The starting design is an antibody Fv modelled against a largely helical, lysine-rich face of the NIF system FeS cluster assembly NifU C-terminal domain-containing protein from Gemella. All structures and binding outcomes described here are computed, and none has been measured.

Target sequence: MNKEYYETVDKIKFELEKIRPKLIKDGGNIEFINFKNGILKIRFLGECAHCELSHITLKYAIEKTIVEKIPEVNKVIEVKMSVV

Starting design: VH: EVQLLESGGGLVQPGGSLRLSCAASGFTFSSYEMSWVRQAPGKGLEWVSSIGKSGGTTYYADSVKGRFTISRDNSKNTLYLQMNSLRAEDTAVYYCARESREPFGFDLYFDVWGQGTTVTVSS VL: QAVLTQPASLSASPGASASLTCTLRSGIDVRRYDIYWYQQKPGSPPQYLLRYYSDSNKQQGSGVPSRFSGSKDASANAGILLISGLQSEDEADYYCMIDDGDKYVFGGGTKLTVL

Numbering runs sequentially along each chain rather than by an antibody scheme. Binder residues are labelled heavy or light.

Heavy Phe106, in CDR-H3, lies among target Ile19, Lys22, Leu23, Leu58, Ala61 and Ile62. Salt bridges surround it: heavy Glu33 and Glu99 pair with target Lys25, light Asp99 with target Lys22, and light Asp34 with target Lys69. Heavy Arg101 and light Arg32 pair with target Asp26 and Asp10, respectively. Light Arg32 and Tyr33 also rest against target Phe14. This design is the current lead until a candidate improves on it.

## Candidate 1

Predicted binding strength for the light Asn57Ser variant is higher than for the current lead. The asparagine, in CDR-L2, only grazes target Glu68 and Lys69, whereas serine rests against Glu68 and hydrogen-bonds to it. Neighbouring light Ser56 gains a hydrogen bond to that glutamate's backbone, suggesting that the shorter side chain lets the loop settle closer. Elsewhere, heavy Lys53 gains packing with target Asp26, and heavy Tyr59 loses its packing with target Pro21. The substitution is kept.

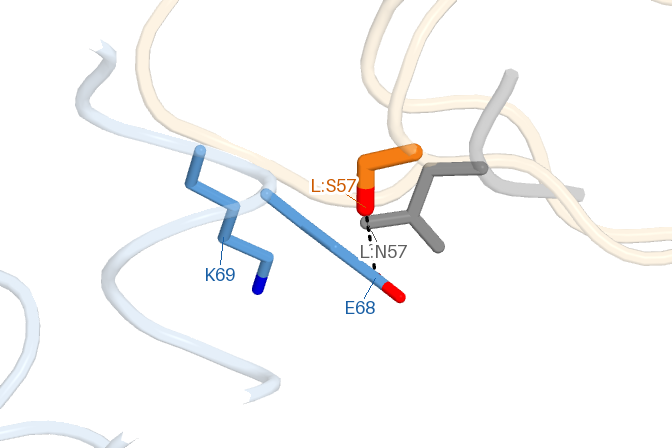
Light Asn57Ser beside target Glu68 and Lys69, with the old side chain gray, the new one orange and target residues blue. Dashes in these pictures mark polar contacts in a single prediction; the discussion ignores those that don't recur across predictions.

## Candidate 2

With heavy Leu108Glu, computed binding stays about level with the current lead. This CDR-H3 position keeps its contact with target Lys22 and adds a salt bridge to target Lys25. Heavy Phe106 gains a backbone hydrogen bond to target Lys22, while heavy Lys53 loses packing with target Asp26. The cost of stripping water from a carboxylate may offset the new bonds. Leucine stays.

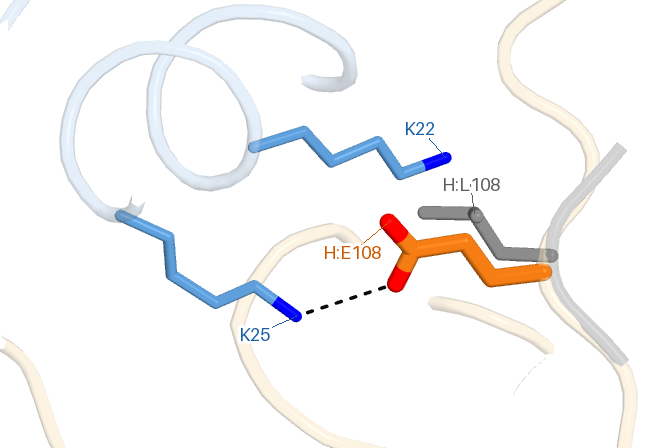
Heavy Leu108Glu with target Lys22 and Lys25.

## Candidate 3

Carrying heavy Tyr59Ile, the binder is predicted to bind less well than the current lead. The CDR-H2 tyrosine lies against target Lys25 and hydrogen-bonds to the backbone of target Pro21. Isoleucine makes no lasting contact, probably because it lacks the reach, and heavy Lys53 also loses packing with target Asp26. Tyrosine is retained.

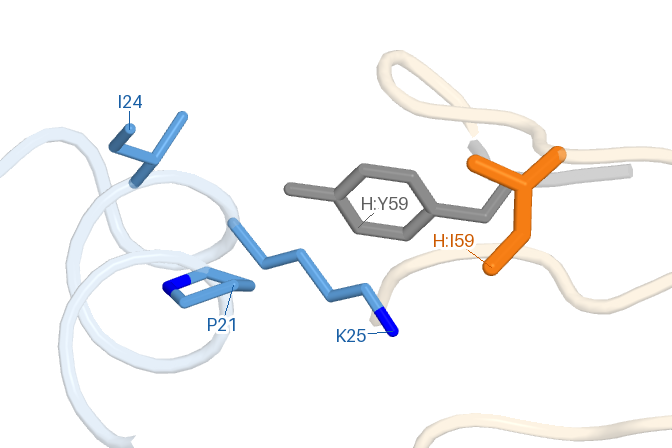
Heavy Tyr59Ile with target Pro21, Ile24 and Lys25.

## Candidate 4

Modelled binding strength for the light Tyr33Arg variant seems level with the current lead. In CDR-L1, tyrosine's packing against target Phe14 gives way to glancing contacts with target Phe14 and Lys18. The contacts do not explain why this loss is tolerated. The lead is unchanged.

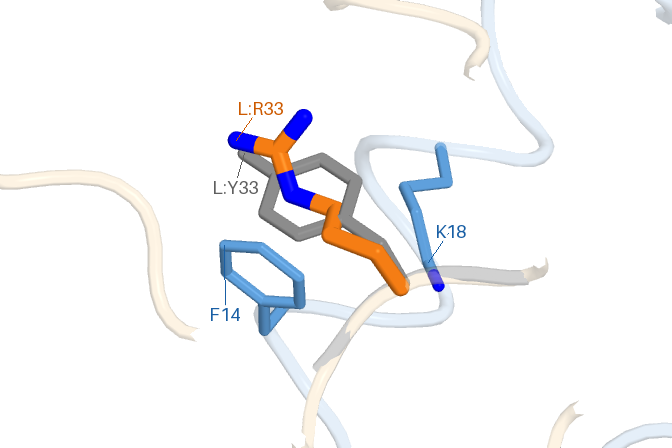
Light Tyr33Arg with target Phe14 and Lys18.

## Candidate 5

With heavy Tyr59Phe + light Arg32Leu, predicted binding deteriorates relative to the current lead. Phenylalanine still meets target Lys25 but has no hydroxyl for the backbone of target Pro21. Leucine preserves the contact with target Phe14 and the backbone hydrogen bond to target Lys18, but gives up the salt bridge to target Asp10. Either polar loss could be responsible, and neither substitution is kept.

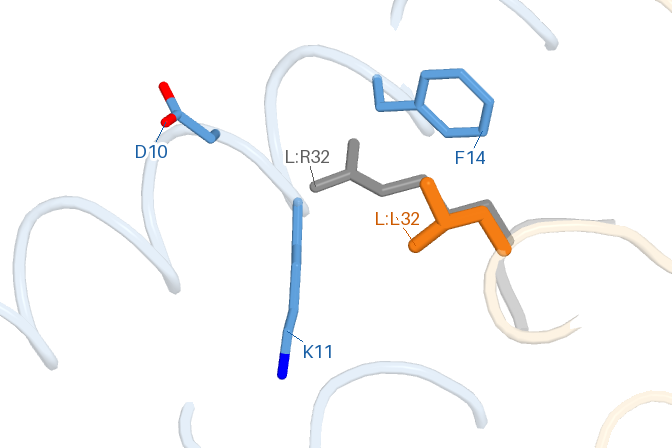
Light Arg32Leu with target Asp10, Lys11 and Phe14.

## Candidate 6

Carrying heavy Phe106Arg, the binder is expected to bind more weakly than the current lead. Phenylalanine fills the mostly nonpolar patch formed by target Ile19, Lys22, Leu58, Ala61 and Ile62. Arginine leaves these contacts for a salt bridge with target Glu68, close to the like charge of target Lys64. That ion pair appears a poor exchange for a buried ring, and phenylalanine stays.

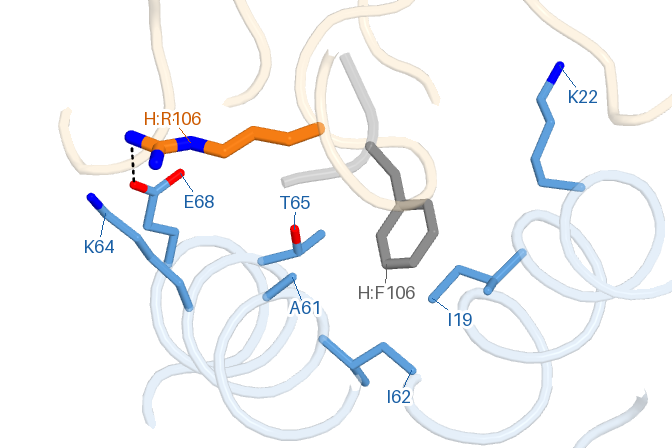
Heavy Phe106Arg with target Ile19, Lys22, Ala61, Ile62, Lys64 and Glu68.

## Candidate 7

Computed binding strength for the heavy Phe104Tyr variant is about that of the current lead. The CDR-H3 ring shifts its contact from target Lys64 to target Tyr60, and the added hydroxyl finds no hydrogen-bond partner on the target. One contact seems to replace another of similar worth, so the lead stands.

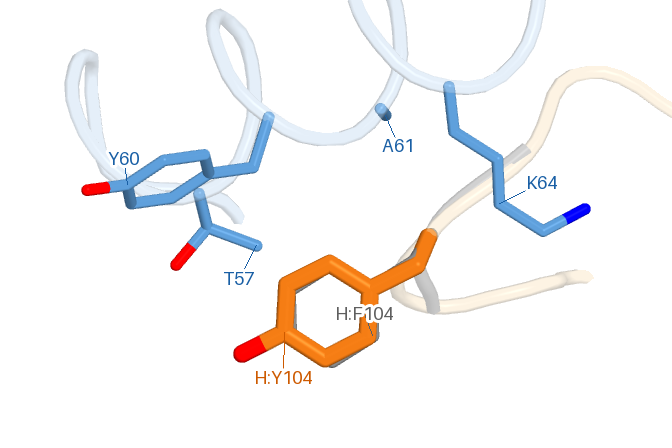
Heavy Phe104Tyr with target Thr57, Tyr60, Ala61 and Lys64.

## Candidate 8

With heavy Lys53Ser + heavy Gly105Asp, modelled binding falls below that of the current lead. In CDR-H2, lysine's packing and salt bridge with target Asp26 are reduced to a hydrogen bond from serine. In CDR-H3, aspartate only brushes target Ala61, much as glycine does. The lost ion pair, an unpartnered charge or the loss of glycine's flexibility could each contribute. Both substitutions are dropped.

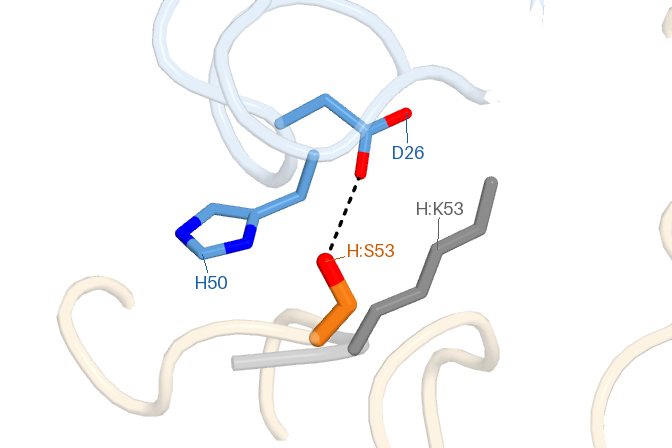
Heavy Lys53Ser with target Asp26 and His50.

## Candidate 9

Carrying light Tyr33Trp + light Asp99Glu, the binder improves on the current lead in predicted binding. Tryptophan's larger ring keeps the contact with target Phe14 and extends to target Lys18. Glutamate, in CDR-L3, maintains the salt bridge to target Lys22 with a longer side chain. Broader packing and a better-placed charge are both plausible causes, and their shares cannot be separated. Both substitutions enter the lead.

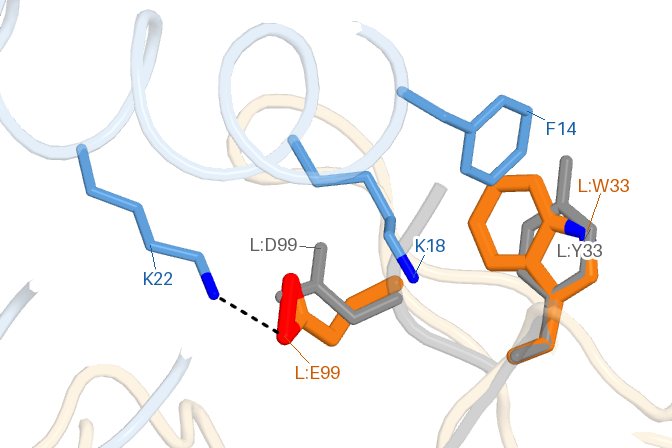
Light Tyr33Trp + light Asp99Glu with target Phe14, Lys18 and Lys22.

## Candidate 10

Predicted binding strength for the light Tyr53Phe + light Ser57Asp variant is far lower than for the current lead. Either ring at light 53 rests on target Lys69. The aspartate forms a salt bridge with that lysine but also sits against the like charge of target Glu68. Light Ser56 loses its hydrogen bond to the glutamate's backbone, and light Arg51 comes near target Lys69. Repulsion around CDR-L2 may outweigh the new bridge, and the pair is discarded.

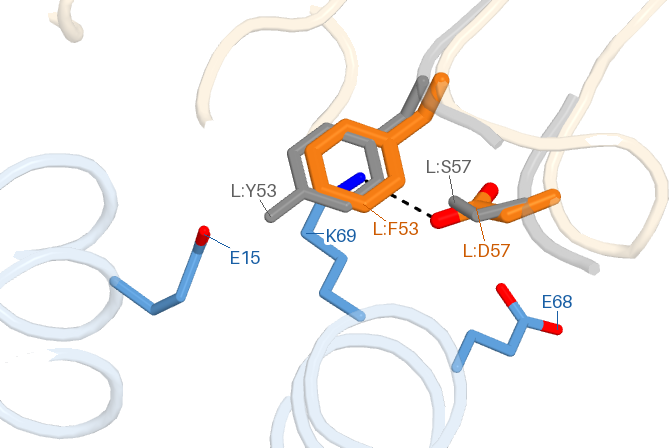
Light Tyr53Phe + light Ser57Asp with target Glu15, Glu68 and Lys69.

## Candidate 11

With light Arg32Leu + light Trp33Tyr, computed binding weakens relative to the current lead. Both positions still touch target Phe14, but leucine forfeits the salt bridge to target Asp10 and tyrosine no longer covers target Lys18. This is the second weaker candidate containing light Arg32Leu, which suggests that the bridge matters, although each has another change. The lead is retained.

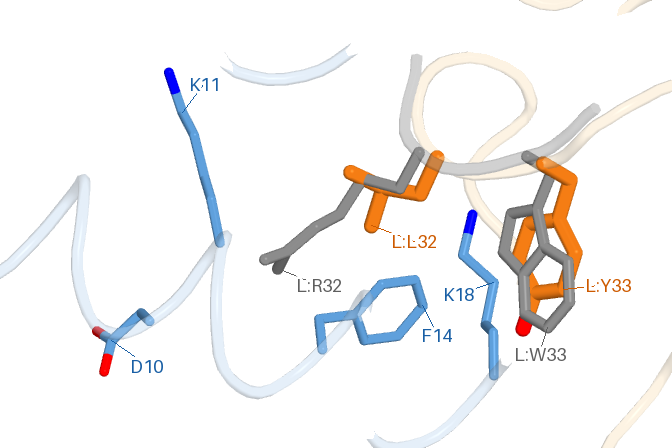
Light Arg32Leu + light Trp33Tyr with target Asp10, Lys11, Phe14 and Lys18.

## Candidate 12

Carrying heavy Phe104Tyr, now on the updated lead, the binder is essentially unchanged in predicted binding. Phenylalanine here contacts target Tyr60, while tyrosine reaches both target Tyr60 and Lys64. The extra contact apparently adds little, and phenylalanine remains.

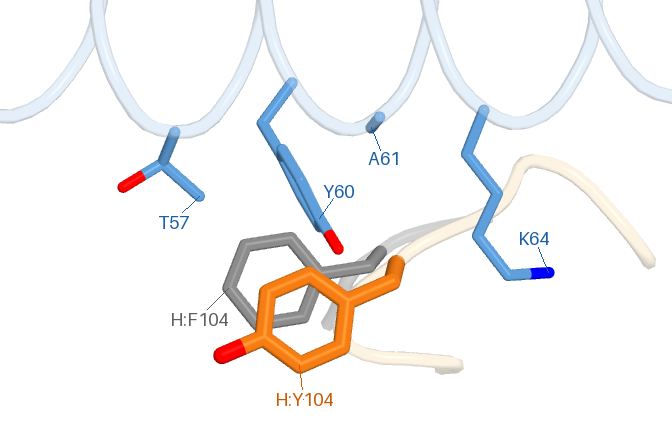
Heavy Phe104Tyr beside target Thr57, Tyr60, Ala61 and Lys64.

## Candidate 13

Expected binding strength for the heavy Phe106His + light Asp34Gln variant is far below that of the current lead. The variant cannot be placed reliably on the target, so its contacts are unknown. Histidine is smaller and more polar than the ring that fills the nonpolar patch, and glutamine lacks the charge that pairs with target Lys69. Two anchors may be weakened at once. Neither change is adopted.

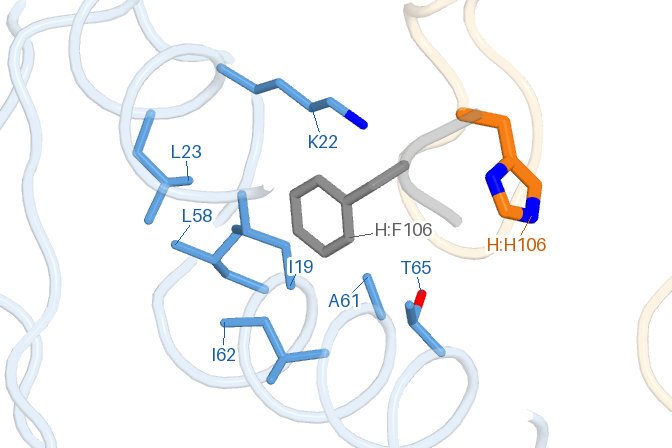
Heavy Phe106His, laid onto the earlier design's pose, with target Ile19, Lys22, Leu23, Leu58, Ala61 and Ile62.

## Candidate 14

With light Tyr53Phe alone, predicted binding holds about steady against the current lead. The ring stays on target Lys69, so the hydroxyl seems dispensable here. Light Arg51 again approaches that lysine, without evident cost. This points to light Ser57Asp, alone or through the combination, as the source of the large loss in candidate 10. The lead keeps its tyrosine.

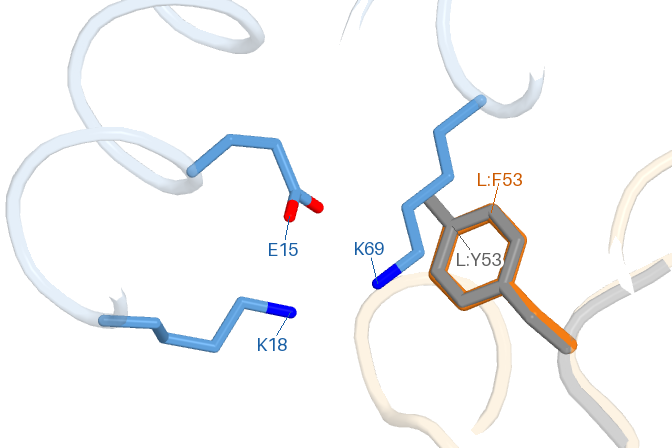
Light Tyr53Phe with target Glu15, Lys18 and Lys69.

## Candidate 15

Carrying light Asp34Tyr, the binder is severely impaired in modelled binding relative to the current lead. A bulky neutral ring replaces the small CDR-L1 carboxylate that pairs with target Lys69, and no dependable bound arrangement emerges. Lost charge pairing, crowding or both may be the cause. Aspartate stays.

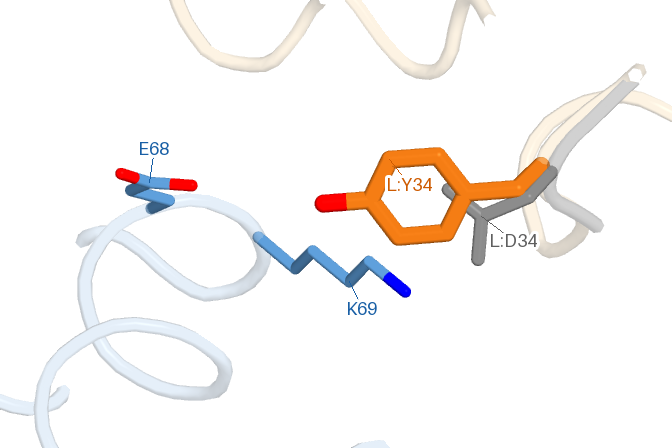
Light Asp34Tyr, laid onto the earlier design's pose, with target Glu68 and Lys69.

## Candidate 16

Computed binding strength for the heavy Glu33Lys + light Trp33Met variant is much lower than for the current lead. Reversing the CDR-H1 charge removes a salt bridge to target Lys25 and leaves only marginal contact. Methionine gives up tryptophan's packing against target Phe14 and merely skims target Lys18. Both chains lose contacts, so the decline cannot be assigned to one substitution. Both are set aside.

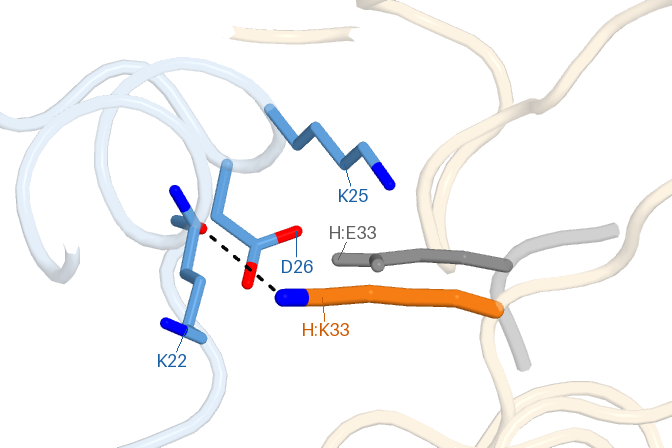
Heavy Glu33Lys with target Lys22, Lys25 and Asp26.

## Candidate 17

With light Arg32Tyr + light Ser57Val, predicted binding deteriorates sharply relative to the current lead. Tyrosine keeps the backbone hydrogen bond to target Lys18 but loses arginine's contacts with target Asp10 and Phe14. Valine still touches target Glu68, yet light Ser56 loses its bond to that residue's backbone, and light Trp33 loses packing with target Lys18. The changes seem to unsettle their neighbours in both loops, and neither is kept.

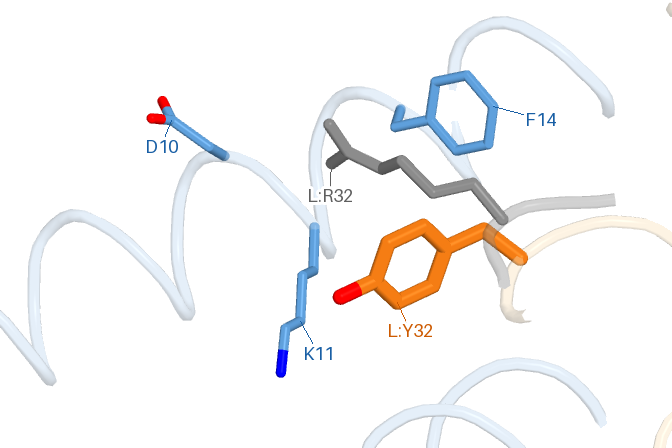
Light Arg32Tyr with target Asp10, Lys11 and Phe14.

## Candidate 18

Carrying heavy Thr57Trp + light Asp102Thr, the binder is predicted to bind better than the current lead. Tryptophan, in CDR-H2, rests on target Lys25 as threonine does, perhaps offering a broader face to the lysine. Light 102, in CDR-L3, goes from packing against target Pro21 to faint contact with target Pro21 and Lys25. Light Tyr53 gains a hydrogen bond to target Glu15, while target Lys25 loses its packing with heavy Glu33 and its salt bridge with heavy Glu99. These mixed changes do not clearly explain the gain or single out either substitution. Both are carried forward.

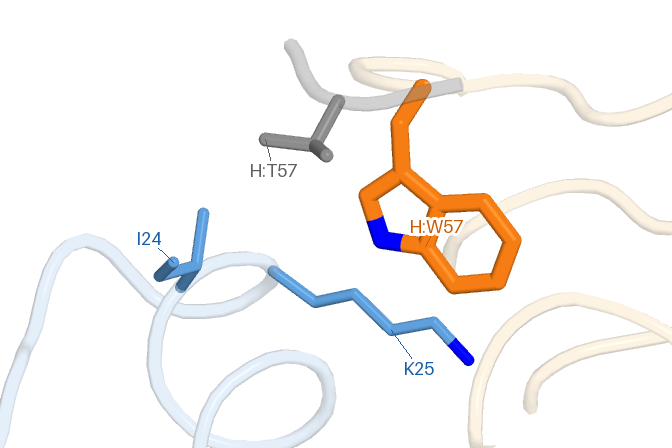
Heavy Thr57Trp with target Ile24 and Lys25.

## The resulting design

Candidate 18 is the best design overall, with predicted binding far better than at the start. It carries heavy Thr57Trp + light Tyr33Trp + light Asn57Ser + light Asp99Glu + light Asp102Thr.

Final design: VH: EVQLLESGGGLVQPGGSLRLSCAASGFTFSSYEMSWVRQAPGKGLEWVSSIGKSGGWTYYADSVKGRFTISRDNSKNTLYLQMNSLRAEDTAVYYCARESREPFGFDLYFDVWGQGTTVTVSS VL: QAVLTQPASLSASPGASASLTCTLRSGIDVRRWDIYWYQQKPGSPPQYLLRYYSDSSKQQGSGVPSRFSGSKDASANAGILLISGLQSEDEADYYCMIEDGTKYVFGGGTKLTVL

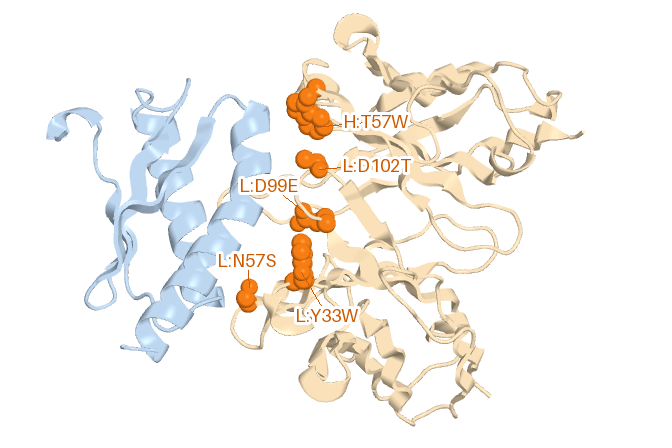
The whole final complex, with the target pale blue, the binder pale orange and side chains that differ from the start as orange spheres.

The predictions favor a nonpolar ring at heavy 106, seated among target Ile19, Leu58, Ala61 and Ile62, with complementary charges around it. Acids at heavy 33, light 99 and light 34 meet target Lys25, Lys22 and Lys69, respectively, and arginine at light 32 meets target Asp10. Single substitutions support the importance of heavy 106 and light 34, while the evidence for the other charges comes from paired changes.

Aromatic side chains are also favored along the target's lysines: tyrosine at heavy 59 and tryptophan at heavy 57 against target Lys25, and tryptophan at light 33 across target Phe14 and Lys18, though each tryptophan arrives with a second substitution. Light 57 is best served by a small, neutral, polar side chain beside target Glu68. There is some latitude at heavy 104 and 108 and at light 33 and 53.

The predictions argue against placing a charge at heavy 106, replacing the heavy 59 ring with a shorter aliphatic side chain, putting neutral bulk at light 34, or setting an acid at light 57. On this surface, a new salt bridge alone does not improve predicted binding, and the candidates that gain one while losing the central packing or the nearby backbone hydrogen bond fare worse.